# Design review: a minibinder for a Pseudonocardiaceae Mce-associated membrane protein

The target was an Mce-associated membrane protein from Pseudonocardiaceae, possibly a single domain of it.

Target sequence: MTAVQEELVTEDEVPVAKRPSRRWPLIGLIVLCLGLGGWFRWQATTLWDDPAAQNQALVDPSGTSQVASEIGDALGKVFSYRYDNTAQTEQAAKQVLAGDALGQYDKLFAEVRKQAPAQKLVLTTKAVLTGVSLLDGDRAQLLVFLDQSATRGDNNQSAVAPAQLTVTAQRQDGHWRITGLQPR

Starting binder sequence: DDEFSEEFIEYLVEELIYRIGEELGVVFVKDEESLKRLRRLFRNLSKNFKNEEEFLEFFNAYLKAFIEASQ

Backbone model:
């Protein structure tokens, strides 16, 4: 009859540091953000299915590298978010998003914006693999694999999740801007 | 360490790039920093699986679904 647990403590006090339910809200938030985009992905895959025979990405390594770098950096900026400095992310989004991507981004991030104050959410996003499926003058289409890390300041929990985006981009004034965002 | 082998992680990275590149006509930019991040992503994901066989089954199902949804 050893009802006396090892009093020291953190081993017995909080034995459930790895409960799936403790991680689920963070993963649920990231998945919800990307899951809404998954529904749009089913709706908006036509450009991907288009027979884009004019893909210069195969013969223009420098242009391919440039658009991949600029779009990867842009995605890292607009999909990173701090509850205590939301203007920084929102201003970055206005600088790098154009056209339909503004509304698409707002839909993807609506739940993040709603939940982040209470959760004290810090979301960090990095591109981990960027591919170009179309490069045609000042137009591009990309497939980007992202790694997202989320930390809740309200309970100090963190989670990581991958994400995949199809990105439509257009070069404007010598810089690539995102004109379409479809989660995959 | 005692997690999945580096050779297994490299296989997954190469297979992702090869399969998606070939099936969907995507030219991936394979710089060293991106590959390092991708390997780290796979290693972190692998912690959710009991062994390499389970992760490989998940990975193959994911690739199949990803490619089919994009065609």
């Amino acid at each position: 009859m050893t009802a006396v647990q090892e009093e020291l403590v953190t081993e017995d006090e909080v034995p459930v540091a790895k409960r799936p339910s403790r991680r689920w809200p963070l993963i649920g938030l990231i998945v919800l953000c990307l899951g809404l985009g998954g529904w749009f992905r089913w709706q908006a895959t036509t450009l991907w299915d288009d027979p884009a025979a004019q893909n210069q990405a195969l013969v223009d390594p420098s242009g391919t590298s440039q658009v991949a770098s600029e779009i990867g950096d842009a995605l890292g900026k607009v999909f990173s978010y701090r509850y205590d400095n939301t203007a920084q992310t929102e201003q970055a989004a206005k600088q790098v998003l154009a056209g339909d991507a503004l509304g698409q981004y707002d839909k993807l991030f609506a739940e993040v914006r709603k939940q982040a104050p209470a959760q004290k959410l810090v979301l960090t996003t990095k591109a981990v693999l960027t591919g170009v499926s179309l490069l045609d003058g000042d137009r591009a289409q990309l497939l980007v694999f992202l790694d997202q890390s989320a930390t809740r300041g309200d309970n100090n929990q963190s989670a990581v999740a991958p994400a995949q985006l199809t990105v439509t981009a257009q070069r404007q004034d010598g810089h690539w801007r995102i004109t379409g965002l479809q989660p995959r | 360490d005692d997690e999945f082998s580096e050779e297994f992680i490299e296989y997954l990275v190469e297979e992702l790039i090869y399969r998606i590149g070939e099936e969907l006509g995507v030219v991936f930019v394979k710089d060293e920093e991106s590959l390092k991040r991708l390997r780290r992503l796979f290693r972190n994901l692998s912690k959710n699986f009991k062994n390499e066989e389970e992760f490989l089954e998940f990975f193959n199902a994911y690739l199949k679904a990803f490619i089919e949804a994009s065609q």

Every structure and binding outcome here came from computational prediction, not from measurement.

## p.Leu16Met/p.Arg37Pro/p.Tyr62Ile

This change was predicted to hurt binding badly relative to the starting binder, which remained the reference. Binder Leu16 had rested on target Phe145, Arg37 had hydrogen-bonded to the target's Ala127 backbone, and Tyr62 to target Gln164. The mutant could not be placed reliably. Proline may have disrupted helix 2, but the three mutations were not separated.

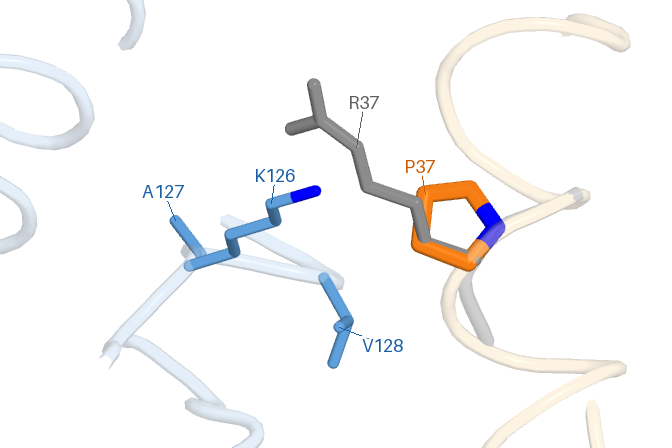
Binder p.Arg37Pro is overlaid on the earlier pose near Lys126, Ala127 and Val128, with the old side chain gray, the new one orange and target residues blue. Throughout, dashed lines are the polar contacts of just the one model drawn; the text follows the consensus of the predictions, so the two can differ.

## p.Phe28Gln

Variant p.Phe28Gln was modelled as a severely compromised binder and was dropped. In the binder's loop, Phe28 had lain across target Leu129, Thr130, Gly131 and Phe145. Gln28 made only a backbone hydrogen bond to Thr130, the pose moved, and binder Ile20 left Phe145. New contacts elsewhere did not compensate, suggesting that this largely nonpolar patch needed the ring.

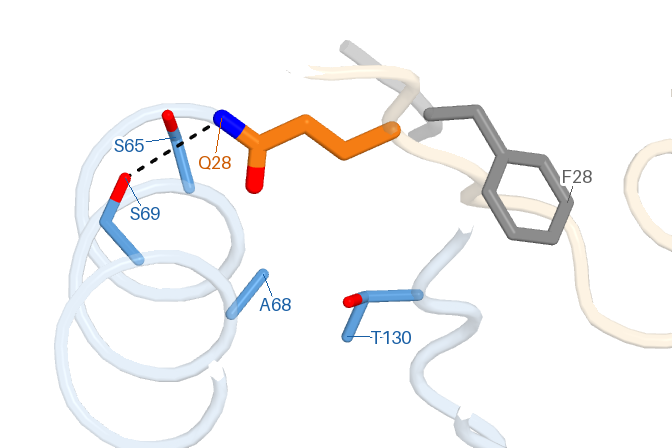
Binder p.Phe28Gln is shown near target Ser65, Ala68 and Thr130, with the old binder overlaid on the new pose.

## p.Leu24Glu/p.Val27Ile/p.Leu35Val

In predicted binding, this design was inferior to the reference, which stayed. Binder position 24 traded packing on target Trp48 for a salt bridge to target Arg184. Ile27 preserved valine's contacts, while Val35 gave up a marginal one. The binder shifted, losing its Val26 contact with Trp48 and its Ser70 hydrogen bond to Arg184. The new charge pair apparently did not repay these losses.

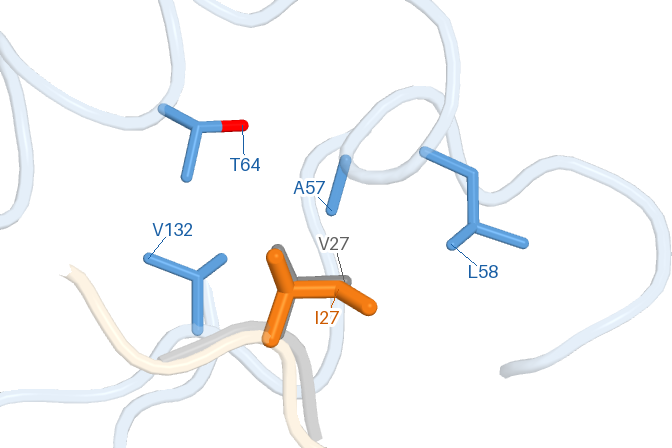
Binder p.Val27Ile is shown with target Ala57, Leu58, Thr64 and Val132.

## p.Ile20Leu/p.Phe28His/p.Val29His

These mutations seemed to hurt predicted binding greatly and were discarded. Binder Ile20 and Phe28 had both met target Phe145, while Val29 had sat against target Thr64 and Ala68, its backbone bonded to Thr130. No dependable pose emerged. Two polar rings in a closely packed loop were a plausible cause, though neither was isolated.

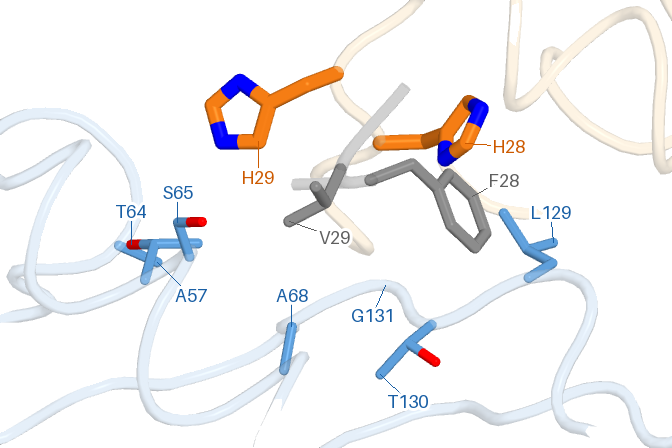
Binder p.Val29His and p.Phe28His are shown near target Thr64, Ala68, Leu129, Thr130 and Gly131.

## p.Val26Ile/p.Ala69Asp

This variant behaved in the model much like the reference and was not adopted. In a shifted pose, binder Ile26 kept valine's contacts with target Gly131 and Leu143 but exchanged Trp48 for Ser133. On helix 3, Asp69 replaced a barely engaged alanine and formed salt bridges with target Arg41 and Arg184, without evident net benefit.

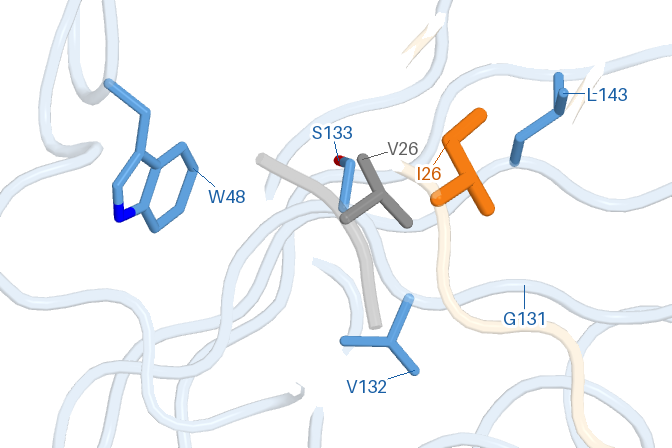
Binder p.Val26Ile is shown with target Trp48, Gly131, Ser133 and Leu143.

## p.Val26His

By prediction, p.Val26His made the binder far inferior to the reference and was rejected. Binder Val26 had fitted among target Trp48, Gly131 and Leu143, whereas histidine gave no trustworthy complex. Since isoleucine had been tolerated, the site probably suited a branched aliphatic group better than a bulkier polar ring.

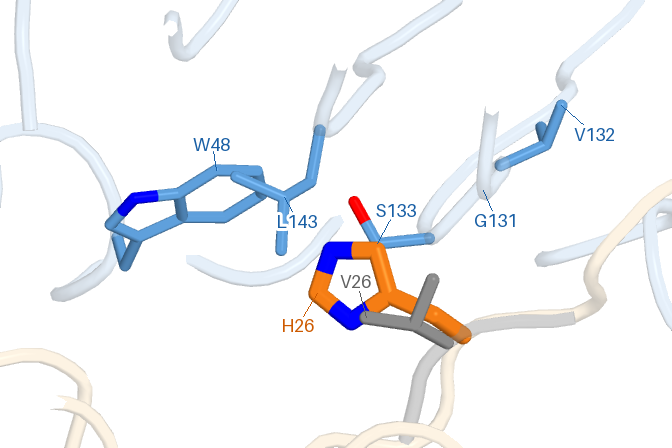
Binder p.Val26His is shown near target Trp48, Gly131, Ser133 and Leu143.

## p.Leu38Phe

The p.Leu38Phe change was predicted to help, and this design became the reference. On binder helix 2, Leu38 had contacted target Val128 and Leu129. Phenylalanine kept both and also reached Phe145. The wider hydrophobic coverage presumably outweighed the loss of the hydrogen bond from binder Arg37 to target Ala127.

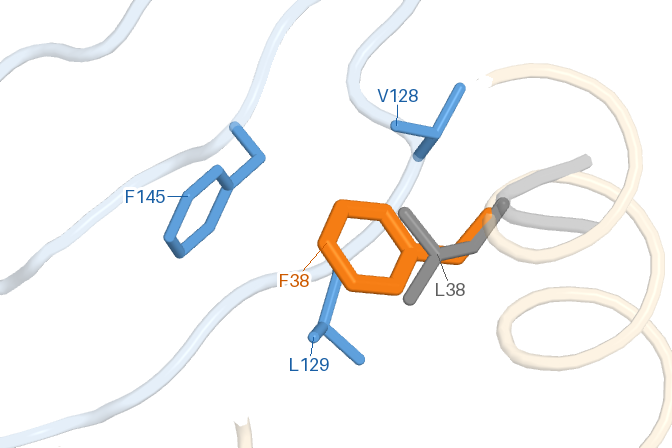
Binder p.Leu38Phe is shown with target Val128, Leu129 and Phe145.

## p.Lys30Arg

Variant p.Lys30Arg was computed to bind about as well as the reference and was not retained. Neither side chain at this binder loop position engaged the target consistently, so exchanging one positive charge for another probably mattered little.

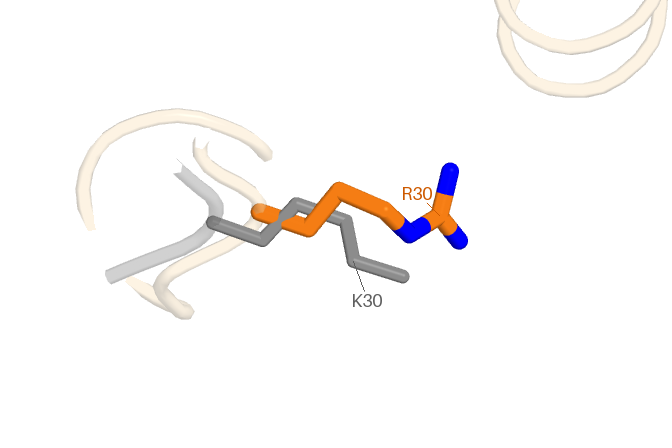
Binder p.Lys30Arg is shown with no target residue close enough to draw.

## p.Ala69Asp

For predicted binding, p.Ala69Asp left the design on par with the reference, which stood. Binder Ala69 had only grazed target Arg41. Aspartate formed a salt bridge with it, and the binder's Phe66 backbone gained a hydrogen bond to target Arg184. Such polar contacts may barely repay the cost of displacing water.

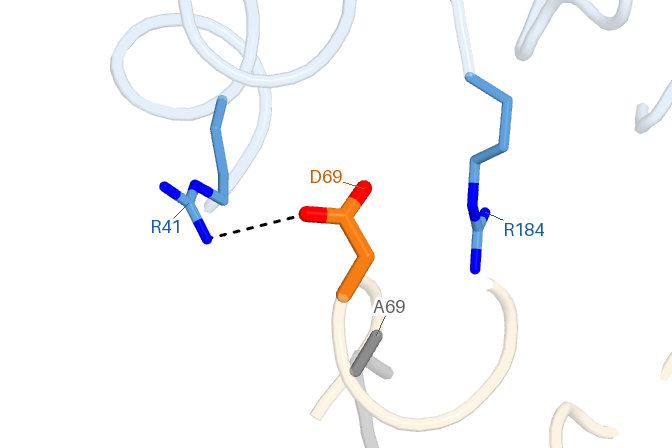
Binder p.Ala69Asp is shown with target Arg41 and Arg184.

## p.Ala69Asp/p.Ser70Leu

This pair appeared to help predicted binding, and both mutations entered the reference. Binder Asp69 bridged to target Arg41 and Arg184. Leu70 kept serine's contact with target Trp48 and packed against Arg184 instead of hydrogen-bonding to it, while binder Ile20 gained target Leu143. Because Asp69 alone had been neutral, leucine's nonpolar bulk probably supplied the gain, perhaps in cooperation with the aspartate.

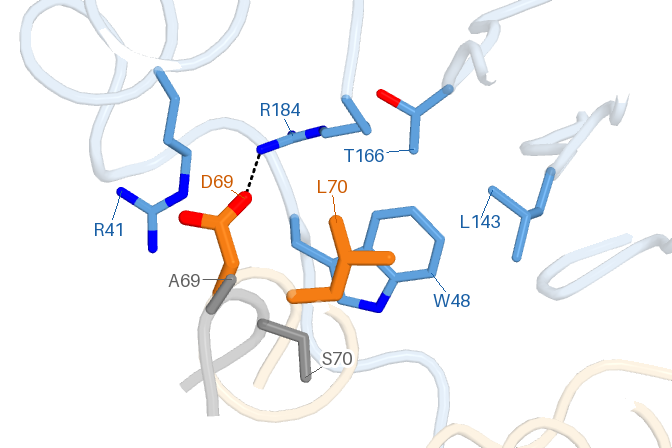
Binder p.Ser70Leu and p.Ala69Asp are shown with target Arg41, Trp48, Leu143 and Arg184.

## p.Ser34Lys/p.Asn44His/p.Tyr62Trp

This variant was modelled as an improved binder and became the reference with all three mutations. On helix 2, Lys34 packed against target Val128, which serine had only brushed, and His44 reached target Val160, where asparagine had made no lasting contact. Trp62 lost tyrosine's hydrogen bond to target Gln164 and only skimmed that residue and Phe145. Added packing along helix 2 could explain the gain, but no single mutation could be credited.

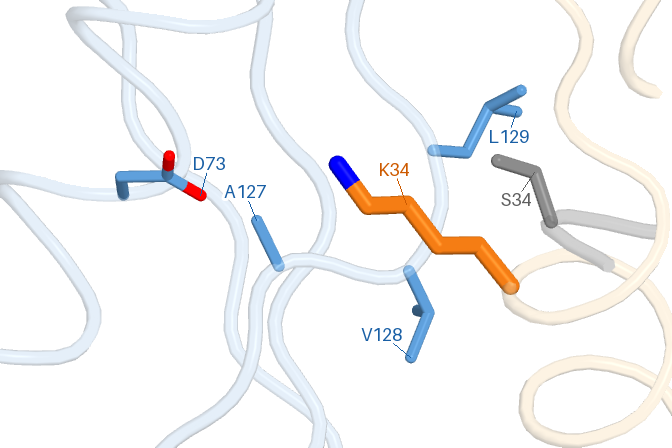
Binder p.Ser34Lys is shown with target Asp73, Ala127, Val128 and Leu129.

## p.Arg37Leu/p.Leu70Asn

In expected binding, this design was level with the reference and was set aside. Binder Leu37 retained the contact with target Val128 while removing a positive charge from beside target Lys126. Asn70 replaced packing on target Leu143 and Arg184 with a hydrogen bond to the latter. Binder Asp69 lost its bridge to Arg184, and Ile20 and Val26 also shed contacts. Relieved repulsion may have offset these losses, or both positions may simply have been tolerant.

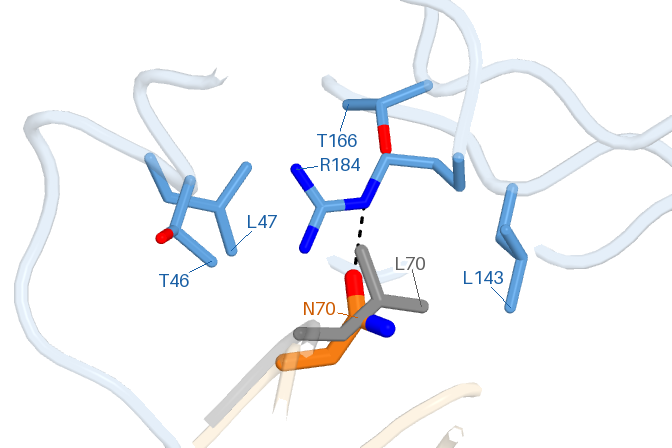
Binder p.Leu70Asn is shown with target Leu143, Thr166 and Arg184.

## p.Leu16Phe/p.His44Phe/p.Trp62Asp

This change was predicted to hurt and was not kept. Binder Phe16 added target Leu129 to leucine's contact with Phe145, and Phe44 stayed on target Val160 as histidine had. However, Asp62 no longer touched the target steadily, and binder Ile20 lost both Leu143 and Phe145. Crowding by Phe16 or a charge near the hydrophobic patch could have been responsible.

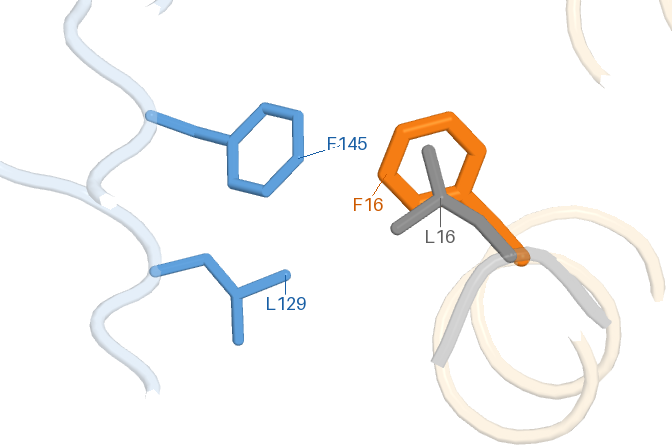
Binder p.Leu16Phe is shown with target Leu129 and Phe145.

## p.Phe49Tyr

Variant p.Phe49Tyr came out equivalent to the reference in predicted binding and was not taken forward. This binder loop position had no stable contact with the target before or after, so the added hydroxyl presumably had little to act on.

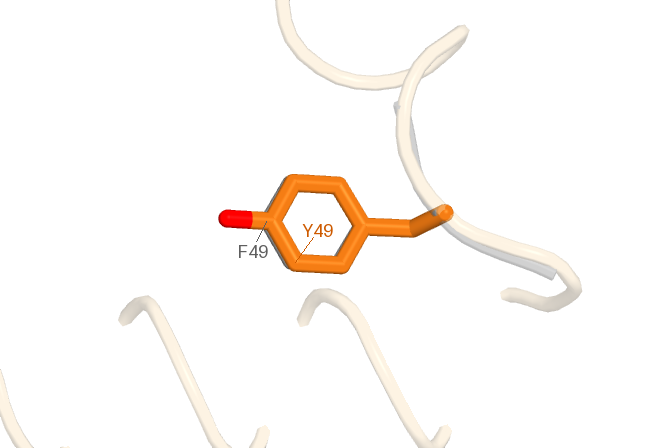
Binder p.Phe49Tyr is shown with the old binder overlaid on the new pose and no target residue near enough to draw.

## p.Lys47Trp/p.Gln71Thr

These mutations left predicted binding on par with the reference, which was retained. Binder position 47, on helix 2, made no persistent contact as lysine or tryptophan. At the binder's C-terminus, Thr71 lost glutamine's faint touch on target Trp48. Both sites seemed too peripheral to matter.

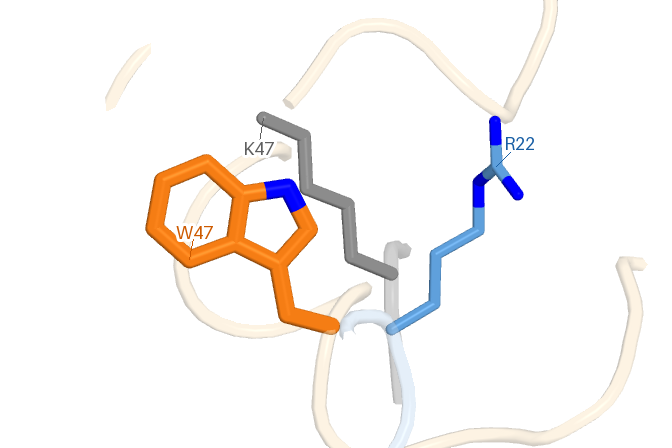
Binder p.Lys47Trp is shown with target Arg22.

## p.Phe38Leu/p.Lys47Glu

This change seemed to do nothing to predicted binding, and the reference kept Phe38. Restoring binder Leu38 removed the contact with target Phe145 but preserved those with Val128 and Leu129. Glu47, like lysine, stayed out of the interface. The contacts did not explain why the earlier phenylalanine gain could now be surrendered; the intervening mutations may have made it redundant.

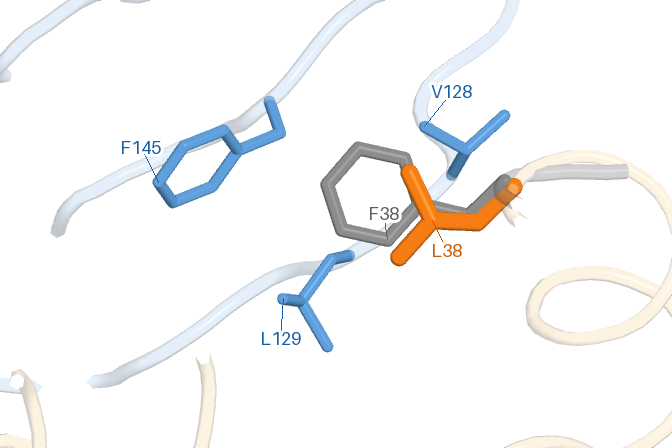
Binder p.Phe38Leu is shown with target Val128, Leu129 and Phe145.

## p.Val26Ile/p.Phe38Leu/p.Ala65Asn

This variant was modelled as comparable to the reference and did not replace it. Binder Ile26 added target Leu143 to valine's contacts with Gly131 and Ser133, while Leu38 again fell short of target Phe145. Position 65 on helix 3 remained unengaged, and binder Asp69 lost its bridge to target Arg184. Small gains and losses may have cancelled.

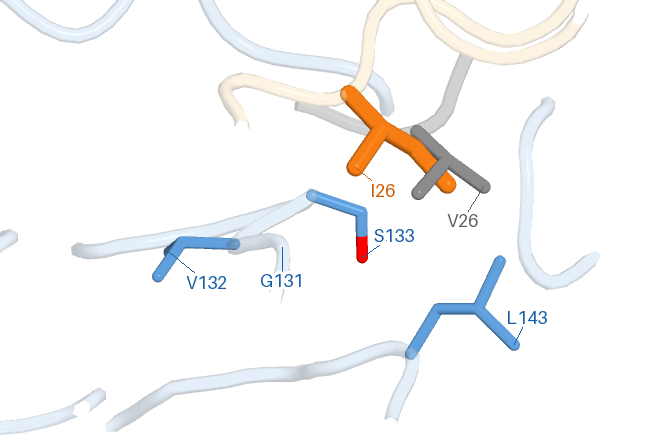
Binder p.Val26Ile is shown with target Gly131, Val132, Ser133 and Leu143.

## p.Leu16Glu/p.Phe28His/p.Leu41Arg

In predicted binding, this design was far inferior to the reference and was abandoned. Binder Leu16 and Phe28 had covered target Phe145, and Leu41 had lain against target Asp147 and Pro162. With all three made polar or charged, no credible pose was found. Any attraction between binder Arg41 and target Asp147 apparently could not make up for the lost hydrophobic surface.

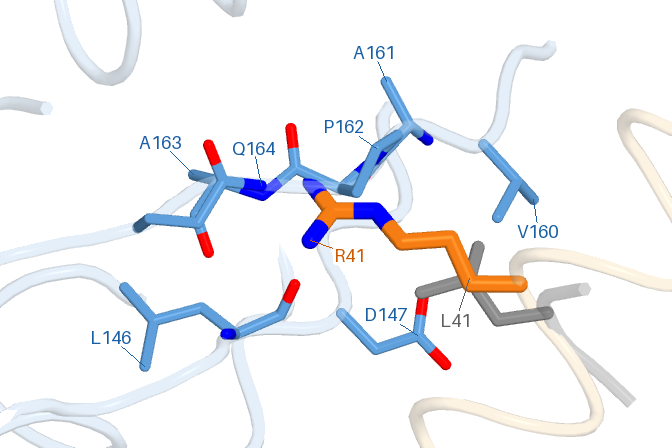
Binder p.Leu41Arg is overlaid on the earlier pose near target Asp147, Val160, Pro162 and Gln164.

## The best design and what the target favored

The best design carried p.Ser34Lys/p.Leu38Phe/p.Asn44His/p.Tyr62Trp/p.Ala69Asp/p.Ser70Leu. It had a confidently modelled interface and was predicted to bind far better than the starting binder.

Final binder sequence: DDEFSEEFIEYLVEELIYRIGEELGVVFVKDEEKLKRFRRLFRHLSKNFKNEEEFLEFFNAWLKAFIEDLQ

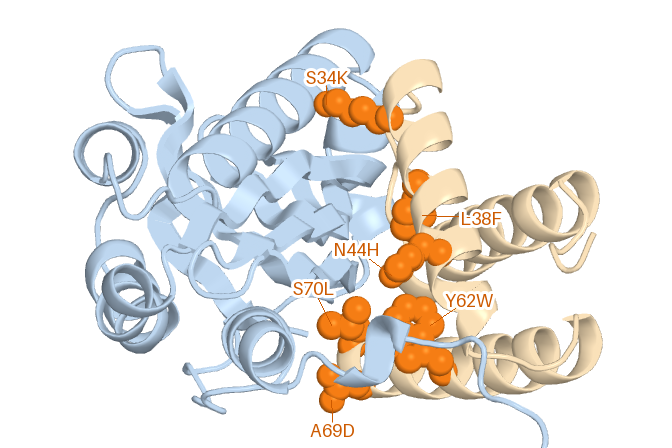
The final complex is shown with the target pale blue, the binder pale orange and side chains differing from the start as orange spheres.

The predictions favored hydrophobic coverage of the target's strands around Leu129, Leu143 and Phe145, supplied by binder Leu16, Ile17, Ile20, Phe28 and Phe66. The binder's loop was the most clearly sensitive part. It favored valine or isoleucine at 26 and phenylalanine at 28, with Val27 and Val29 pairing through their backbones with target Val132 and Thr130.

On helix 2, the models favored phenylalanine at 38, although leucine sufficed later, and retained Leu41 and Leu45 against target Pro162. Lys34 and His44, reaching target Val128 and Val160, were supported only as a group with Trp62. On helix 3, Leu70 helped alongside Asp69 near target Arg184, but was not shown to be indispensable.

The predictions argued against histidine at 26 and polar residues at 28 and, less certainly, against proline in helix 2 or charges replacing hydrophobic contacts. New salt bridges alone, and mutations at binder positions 30, 47, 49, 65 and 71, brought no evident predicted gain.